Reading a nanobody interface with a T9SS sorting domain protein

The starting design is a 126-residue nanobody that rests its three binding loops (CDRs) and a little framework against the strands and loops of a T9SS type A sorting domain-containing protein from Bacteroidota. Every structure and binding effect here is computed, not measured.

Target sequence: MSDPTTVTQTGIKDDNVAASSVIDEEVSFEIAAYPNPVDGILNVSVRGIEEVDAALYIMDLSGKLISIQEMKTTAVTVDMSSYASGTYMIRYKDVQGRTGSLKITRK

Starting nanobody: QVQLVESGGGLVQAGGSLRLSCAASGRDIMLNAMGWFRQAPGKEREIVGAIKLLGGSTYYADSVRGRVTISRDYAQNTVYLQMNSLKPEDTAVYYCAAHDDLAQDRIYLEEVYQYWGQGTQVTVSS

Co-folded model of the target and the binder:
Amino acid sequence: MSDPTTVTQTGIKDDNVAASSVIDEEVSFEIAAYPNPVDGILNVSVRGIEEVDAALYIMDLSGKLISIQEMKTTAVTVDMSSYASGTYMIRYKDVQGRTGSLKITRK
Amino acid sequence: QVQLVESGGGLVQAGGSLRLSCAASGRDIMLNAMGWFRQAPGKEREIVGAIKLLGGSTYYADSVRGRVTISRDYAQNTVYLQMNSLKPEDTAVYYCAAHDDLAQDRIYLEEVYQYWGQGTQVTVSS
């Protein structure tokens, strides 16, 4: 029952692996923000990535970009005190191309 | 998928001014930089200038330095190219371009740009 071509024994490290690279390429990470709803300072954090180098794109529901903010650590704050009440999208994108999105209600 | 639409081109006399606009639209717009390029008849396309959307740093080609200014408007997903003291040598098709590679710091390099507009003609008469 040993299939030497199974991905579980090689991971992503070997360029010569004929069948192994597809499954082990998935990297799981999590983006979170609180409080939601928010009326002032929003905390945004990332788990599963230790060296964060990213941008946060803050958008309204129509997709209109409101601002872009640097994120160089696993936790930053976003000042939403001047934002109108409504729902916003917080879009994460890092230098490695990983993305994530959250909906946040500004009360 | 990002679409870029240039506007503001036209005919202008030497010494005049013109403002070009480039509006970005589409789903999931997470751009790193936008730039302006131009191509005169029989010449290779060349950079005019570019802006990084996070932080607002700019680059200008030597041929236009001191005569152009790039600015951005987040809310409109738009960048502008203000051109002053125009010369007949500035006659070209002007293209807006953008890319979404956050790791790319060399925003003057044409090859890093992924999205291109259709171009707008600028003609400077002597």
């Amino acid at each position: 029952m040993s299939d030497p071509t199974t991905v579980t024994q090689t991971g992503i490290k070997d360029d010569n692996v004929a069948a192994s690279s597809v499954i082990d390429e998935e990297v799981s990470f999590e983006i979170a923000a609180y409080p939601n709803p928010v009326d002032g300072i929003l905390n945004v954090s990332v788990r599963g990535i230790e060296e964060v180098d990213a941008a946060l794109y803050i958008m309204d529901l129509s997709g209109k970009l409101i601002s872009i903010q640097e994120m160089k650590t696993t936790a930053v704050t976003v000042d939403m005190s001047s934002y109108a009440s409504g729902t916003y999208m917080i879009r994460y994108k890092d230098v490695q191309g990983r993305t994530g999105s959250l909906k946040i209600t500004r009360k | 998928q990002v679409q870029l639409v240039e506007s503001g081109g036209g005919l202008v006399q030497a010494g005049g001014s013109l403002r070009l606009s480039c509006a970005a639209s589409g789903r999931d717009i997470m751009l790193n930089a936008m730039g302006w390029f131009r191509q005169a008849p029989g010449k290779e396309r060349e950079i005019v200038g570019a802006i990084k959307l996070l932080g607002g740093s700019t680059y200008y080609a030597d041929s236009v330095r001191g005569r152009v200014t790039i600015s951005r408007d987040y809310a409109q997903n738009t960048v502008y190219l203000q051109m002053n003291s125009l010369k007949p040598e500035d006659t070209a098709v002007y293209y807006c371009a953008a890319h979404d590679d956050l790791a790319q710091d060399r925003i003057y390099l044409e090859e890093v740009y992924q999205y291109w507009g259709q171009g707008t003609q600028v003609t400077v008469s002597s």

Numbering runs sequentially along each chain, without an antibody scheme, and residues belong to the nanobody unless marked as the target's. In CDR1, Asp28 forms a salt bridge with target Arg91, while Met30 and Leu31 meet target Tyr57. Leu54 in CDR2 and framework Tyr74 lie along the target's stretch from Leu65 to Glu70. In CDR3, Asp100 and Leu102 sit against target Lys93. Each variant is built from the best design so far and compared with it.

Problem: The backbone of Leu31 hydrogen-bonds to target Tyr57, which Asn32 only grazes. What happens with methionine in place of Leu31 and tyrosine in place of Asn32?

Solution: The predicted loss is large, and no reliable pose emerges. A more flexible chain beside a bulky ring may unsettle CDR1, though there are no contacts to confirm it.

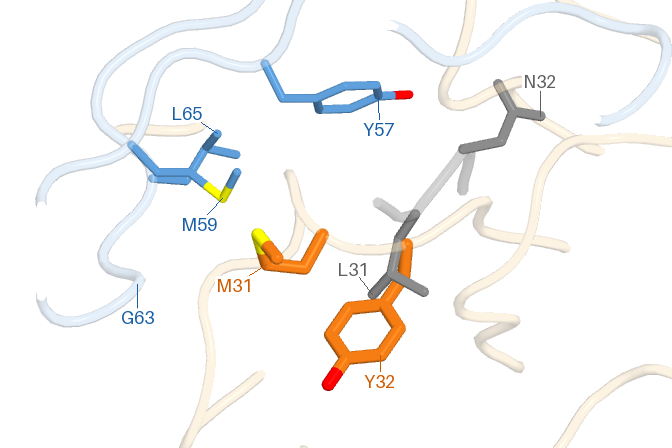
Methionine at 31 and tyrosine at 32 near target Tyr57, Met59 and Leu65, with old side chains gray, new ones orange and target residues blue. Each close-up shows one of several predicted models, with close polar atoms joined by dashes; a bond that most other predictions lack is treated as absent in the text.

Problem: Ile29 brushes target Tyr57 and Met59, and Met34, also in CDR1, has no lasting contact. How does leucine in place of Ile29 fare with glutamate in place of Met34?

Solution: The pair is predicted to improve binding, and both mutations are carried forward. Leu29 also skims target Gly63, Glu34 stays off the target, and Tyr74 leaves target Ser67. These small shifts do not explain the gain.

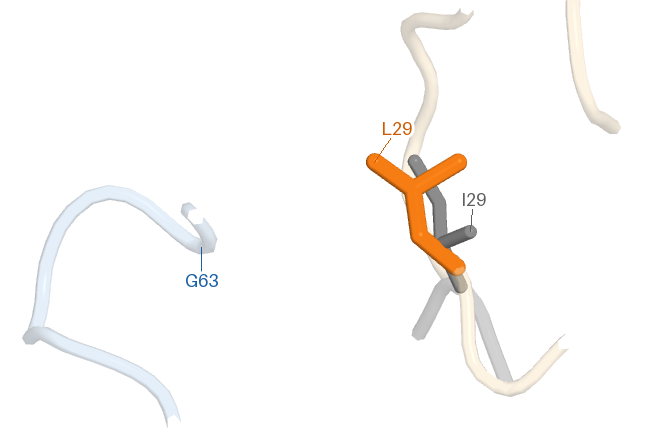
Leucine in place of Ile29, beside target Gly63.

Problem: Leu29 lightly touches target Tyr57, Met59 and Gly63. Asp100 holds target Lys93 by a salt bridge and a backbone hydrogen bond. What about arginine in place of Leu29 and glutamate in place of Asp100?

Solution: This variant is predicted to impair binding. Arg29 grazes only target Met59, and Glu100 keeps the hydrogen bond but loses the salt bridge. The longer acid may misplace its charge, or arginine may suit its nonpolar neighbour poorly.

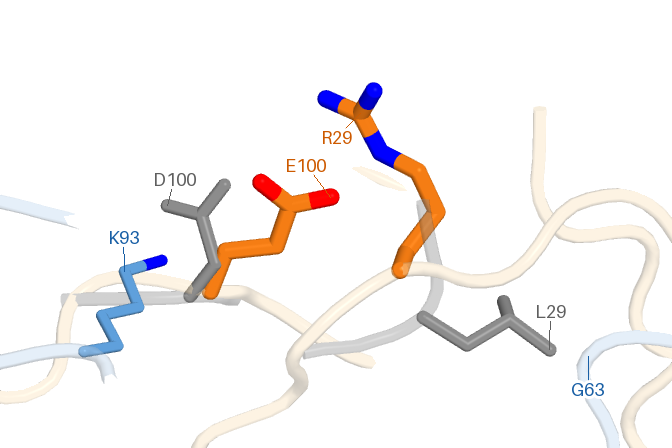
Arginine at 29 and glutamate at 100, with target Gly63 and Lys93.

Problem: Leu29 skims target Tyr57, and the backbone of Leu31 bonds to it. Does valine in place of Leu29, with arginine in place of Leu31, help or hurt?

Solution: A large loss is predicted. Arg31 keeps the backbone bond, but Val29 now grazes target Lys93, Asp28 loses its salt bridge, and Leu102 leaves target Lys93. CDR1 appears to have shifted out of its seat.

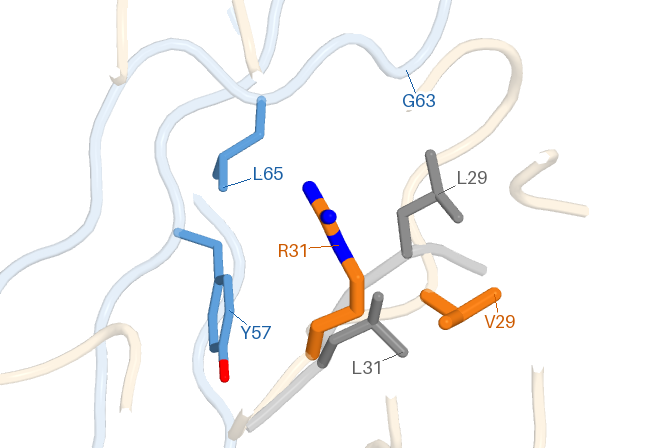
Valine at 29 and arginine at 31, near target Tyr57, Gly63 and Leu65.

Problem: Leu54 rests against target Ile68, Gln69 and Glu70, while Leu31 bonds to target Tyr57. What follows from valine in place of Leu54 and arginine in place of Leu31?

Solution: Predicted binding falls sharply. The shorter Val54 trades target Gln69 for Ala55, and the backbone bond at 31 survives. Arg31 is shared with the previous variant, which suggests that the side chain matters even where the backbone makes the contact.

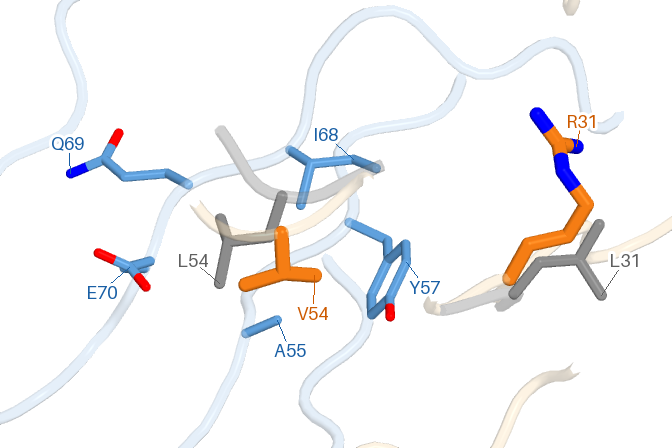
Valine at 54 and arginine at 31, with target Tyr57, Ile68, Gln69 and Glu70.

Problem: Met30 nestles among target Tyr57, Arg91, Lys93 and Thr99, and Ala103 in CDR3 just reaches target Val95. What is the effect of tyrosine in place of Met30 and leucine in place of Ala103?

Solution: Together they are predicted to impair binding greatly. Yet Tyr30 keeps the same neighbours and adds a backbone bond to target Tyr57, Leu103 presses against target Val95, and Asn77 gains target Lys64 and Leu65. The contacts do not explain the loss, so added contact is no guarantee of a better fit.

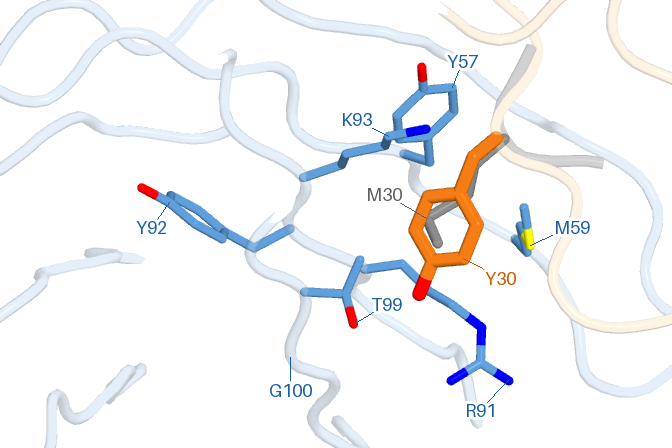
Tyrosine in place of Met30, among target Tyr57, Arg91, Lys93 and Thr99.

Problem: Leu29 sits lightly near target Met59, while Met30 reaches from target Tyr57 to Thr99. How does methionine in place of Leu29 do with valine in place of Met30?

Solution: The result is a predicted loss. Met29 makes the same faint contacts. Val30 gains a backbone bond to target Tyr57 but misses Thr99, and Leu102 slips off target Lys93. Valine is probably too short to fill methionine's space.

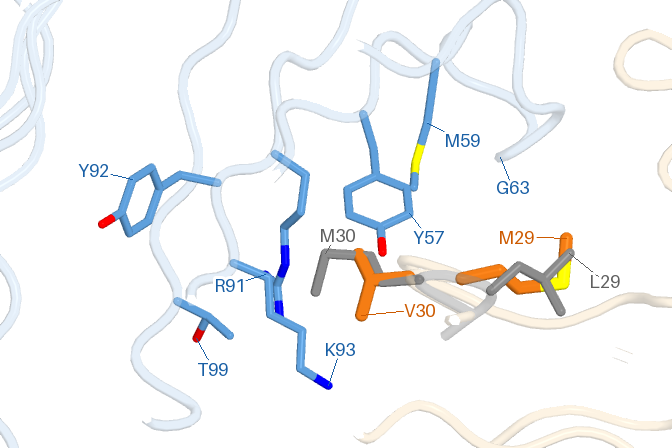
Methionine at 29 and valine at 30, with target Tyr57, Met59, Arg91 and Thr99.

Problem: Leu29 brushes target Tyr57, Met59 and Gly63, and Leu54 covers target Ile68 through Glu70. What comes of phenylalanine in place of Leu29 and glycine in place of Leu54?

Solution: A severe loss is predicted, with no dependable pose. Glycine removes the side chain that covers target Ile68, and the ring at 29 may crowd CDR1. Either could be responsible.

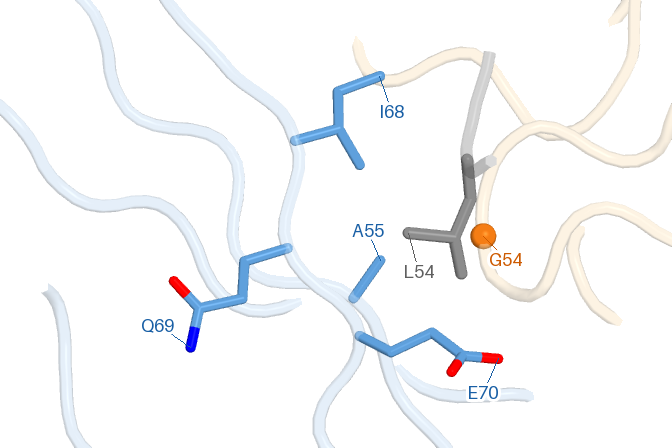
Glycine in place of Leu54, facing target Ile68, Gln69 and Glu70.

Problem: Asp28 pairs its charge with target Arg91, and Ala103 grazes target Val95. What happens with phenylalanine in place of Asp28 and serine in place of Ala103?

Solution: The variant brings a predicted gain and becomes the best design so far. Phe28 lies against target Met59, Ser62, Gly63, Met89 and Arg91, and its backbone bonds to target Gly63 and Arg91. Ser103 settles against target Val95, Arg27 bonds to the backbone of target Ser62, and the Ala75 backbone to target Lys64. Burying a ring among methionines plausibly outweighs an exposed salt bridge, though serine may contribute.

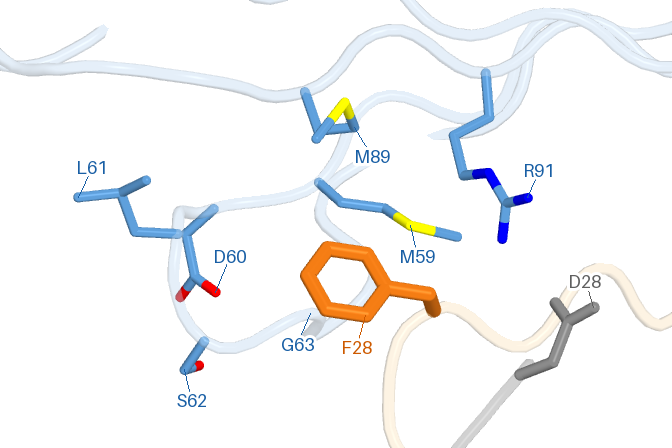
Phenylalanine in place of Asp28 near target Met59, Gly63, Met89 and Arg91, with the old binder laid onto the new pose.

Problem: Arg27 in CDR1 touches and bonds to target Ser62. Leu102 lies against target Ala55, Lys93 and Val95. What about glycine in place of Arg27 and aspartate in place of Leu102?

Solution: This is predicted to impair binding badly, and the pose becomes uncertain. Glycine cannot supply arginine's side-chain bond, and aspartate likely puts a charge where nonpolar packing is preferred, close to target Asp94.

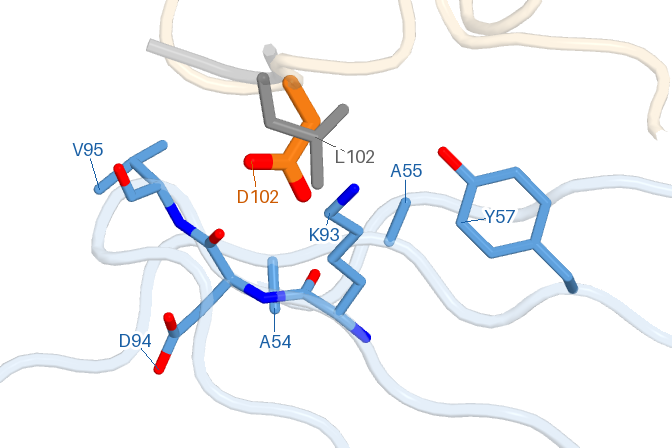
Aspartate in place of Leu102 near target Ala55, Lys93, Asp94 and Val95, with the variant laid onto the earlier design's pose.

Problem: Leu29 skims target Met59, and Met30 fits between target Tyr57, Arg91 and Lys93. How does phenylalanine in place of Leu29 fare with lysine in place of Met30?

Solution: The predicted loss is steep, and no trustworthy pose is found. Lysine may be repelled by the target's arginine and lysine. However, the earlier variant with Phe29 also lacked a reliable pose, so the ring is suspect too.

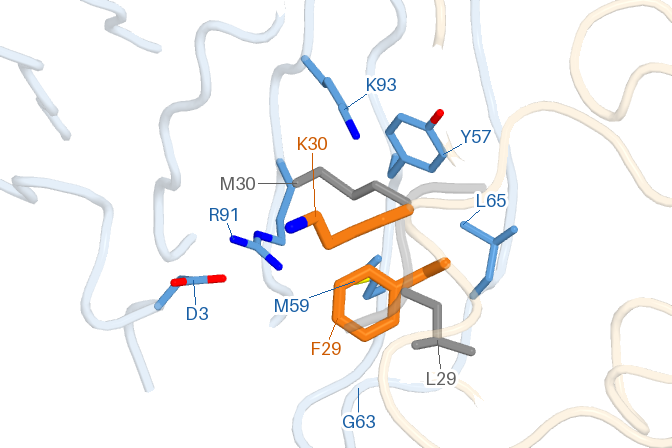
Phenylalanine at 29 and lysine at 30 near target Tyr57, Met59, Arg91 and Lys93, with the variant laid onto the earlier design's pose.

Problem: Arg27 bonds to the backbone of target Ser62, and Asn32 grazes target Tyr57. Does tyrosine in place of both Arg27 and Asn32 help or hurt?

Solution: Binding is predicted to weaken. Tyr32 still only grazes target Tyr57, and Tyr27 has no lasting contact. Phe28 loses target Ser62 and Met89 and its bond to Gly63, suggesting that Arg27 helps seat its neighbour.

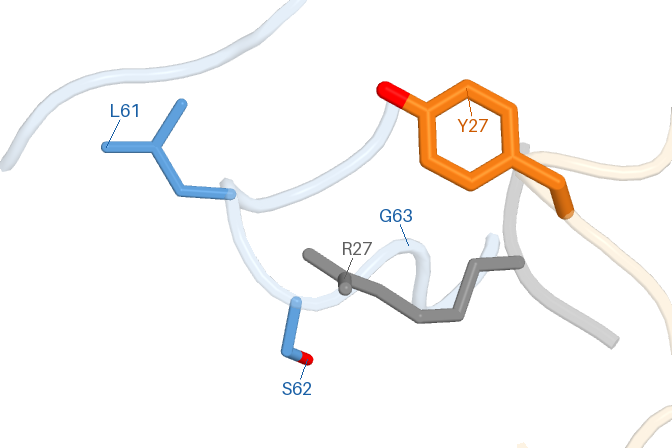
Tyrosine in place of Arg27, near target Leu61, Ser62 and Gly63.

Problem: Leu31 bonds through its backbone to target Tyr57, and Ser103 touches target Val95. What follows from threonine in place of Leu31 and methionine in place of Ser103?

Solution: A large predicted loss follows. Both positions keep their contacts, but Arg27 and Phe28 lose their bonds to target Ser62 and Gly63. Leucine at 31 may support the shape of CDR1, although the larger residue at 103 could also shift the pose.

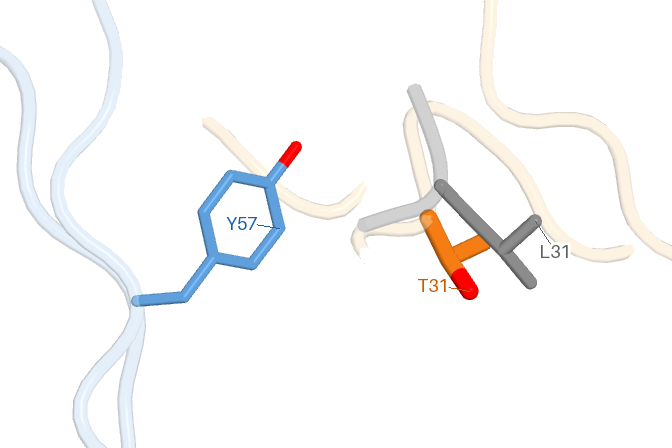
Threonine in place of Leu31, beside target Tyr57.

Problem: Leu29 and Asn32 both touch target Tyr57 lightly. What is the effect of arginine in place of Leu29 and serine in place of Asn32?

Solution: They are predicted to impair binding markedly. Ser32 still brushes target Tyr57, while Arg29 again reaches only target Met59. Asp100 loses its salt bridge and Leu102 its packing with target Lys93, so a disturbance in CDR1 seems to spread to CDR3.

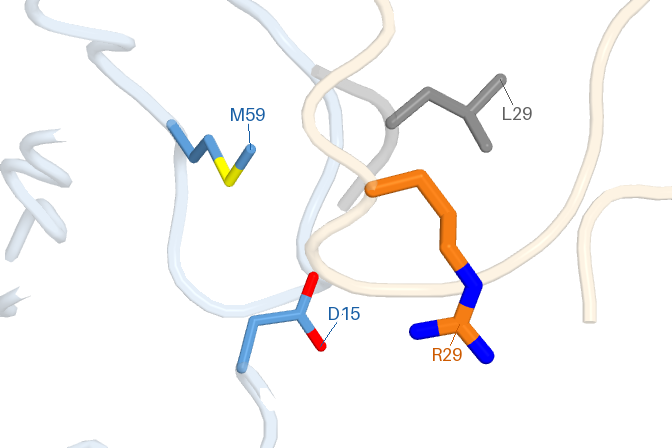
Arginine in place of Leu29, with target Asp15 and Met59.

Problem: Arg27 holds target Ser62, and Asp100 pairs with target Lys93. What comes of histidine in place of Arg27 and glutamine in place of Asp100?

Solution: The prediction is a heavy loss. Neutral Gln100 keeps only the backbone bond, His27 makes no stable contact, and Phe28 loses target Ser62 and its bond to Gly63. Both ends of the interface probably loosen.

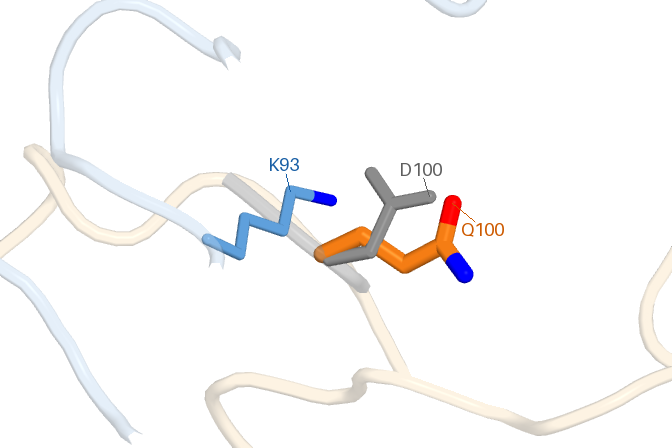
Glutamine in place of Asp100, beside target Lys93.

Problem: Arg27 meets target Ser62, while Ser103 rests against target Val95. How does histidine in place of Arg27 do with aspartate in place of Ser103?

Solution: Predicted binding drops greatly. Asp103 stays against target Val95, a poor partner for a charge. His27 makes no lasting contact, Phe28 leaves target Ser62, and Ala75 loses its bond to target Lys64. Histidine is likely too short to stand in for arginine.

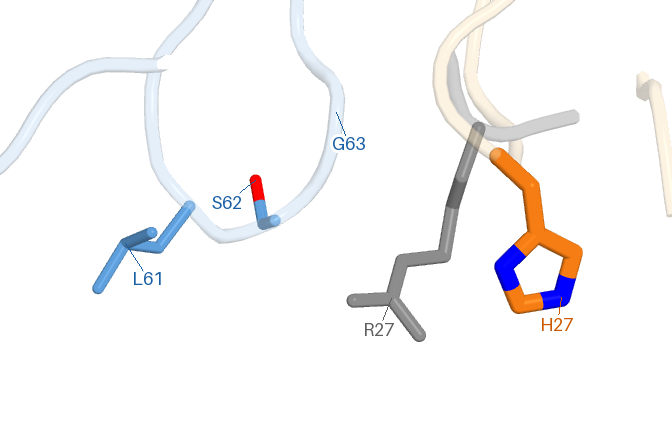
Histidine in place of Arg27, near target Leu61, Ser62 and Gly63.

Problem: Neither Ala33 in CDR1 nor His99 in CDR3 keeps contact with the target. What happens with serine in place of Ala33 and asparagine in place of His99?

Solution: This variant is predicted to improve binding, and both mutations are kept. Neither new residue engages the target. Met30 gains a backbone bond to target Lys93, while Asp100 loses its salt bridge, Tyr74 leaves target Ile68, and Ala75 loses its bond to target Lys64. The contacts hardly explain the gain, which may come from how the loops are supported.

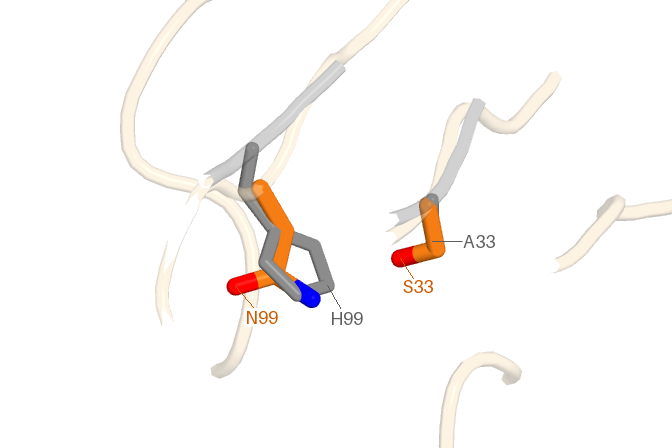
Serine at 33 and asparagine at 99, with no target residue close enough to be drawn.

Problem: Asp100 now bonds to target Lys93 only through its backbone, and Asp101 grazes target Val95. What about tyrosine in place of Asp100 and leucine in place of Asp101?

Solution: The pair gives a large predicted loss. Tyr100 keeps the bond, Leu101 has no lasting contact, and Leu102 gains target Ala54. These changes explain little, though the aspartates may shape CDR3 or complement the target's nearby positive charge.

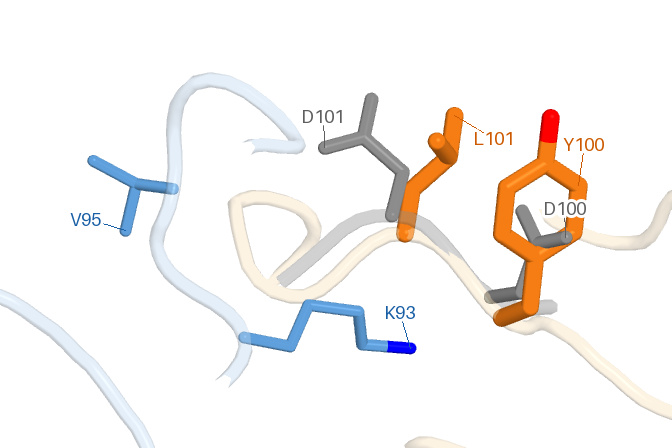
Tyrosine at 100 and leucine at 101, with target Lys93 and Val95.

The best design overall carries Phe28, Leu29, Ser33, Glu34, Asn99 and Ser103. It is predicted to bind far better than the start, with a confidently modelled interface.

Final nanobody: QVQLVESGGGLVQAGGSLRLSCAASGRFLMLNSEGWFRQAPGKEREIVGAIKLLGGSTYYADSVRGRVTISRDYAQNTVYLQMNSLKPEDTAVYYCAANDDLSQDRIYLEEVYQYWGQGTQVTVSS

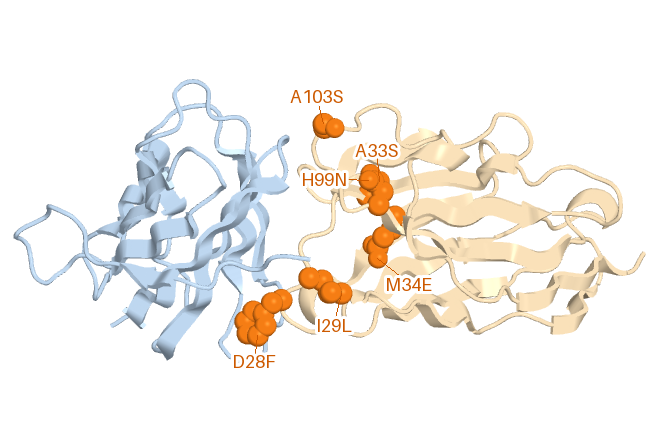
The final complex, with the target pale blue, the binder pale orange and side chains that differ from the start as orange spheres.

Because the mutations come in pairs, each positional preference is an inference. The predictions favor an interface led by CDR1: an aromatic ring at 28 against target Met59, Met89 and Arg91, arginine beside it at 27, and a long, flexible, uncharged methionine at 30 among target Tyr57, Arg91 and Lys93. They favor leucine at 29 and 31, with the backbone of 31 bonded to target Tyr57, and further leucines at 54 over target Ile68 and at 102 against target Lys93 and Val95. Framework Tyr74 and Ala75 secure target Leu65. Aspartate is preferred at 100, although its salt bridge appears dispensable, and a small neutral residue at 103.

The predictions disfavor positive charge at 29 to 31, rings at 29, 30 and 32, shorter side chains at 30 and 54, and acids at 102 and 103. They also favor attention to loop residues that never grip the target, since small polar side chains at 33 and 99 together bring a computed gain.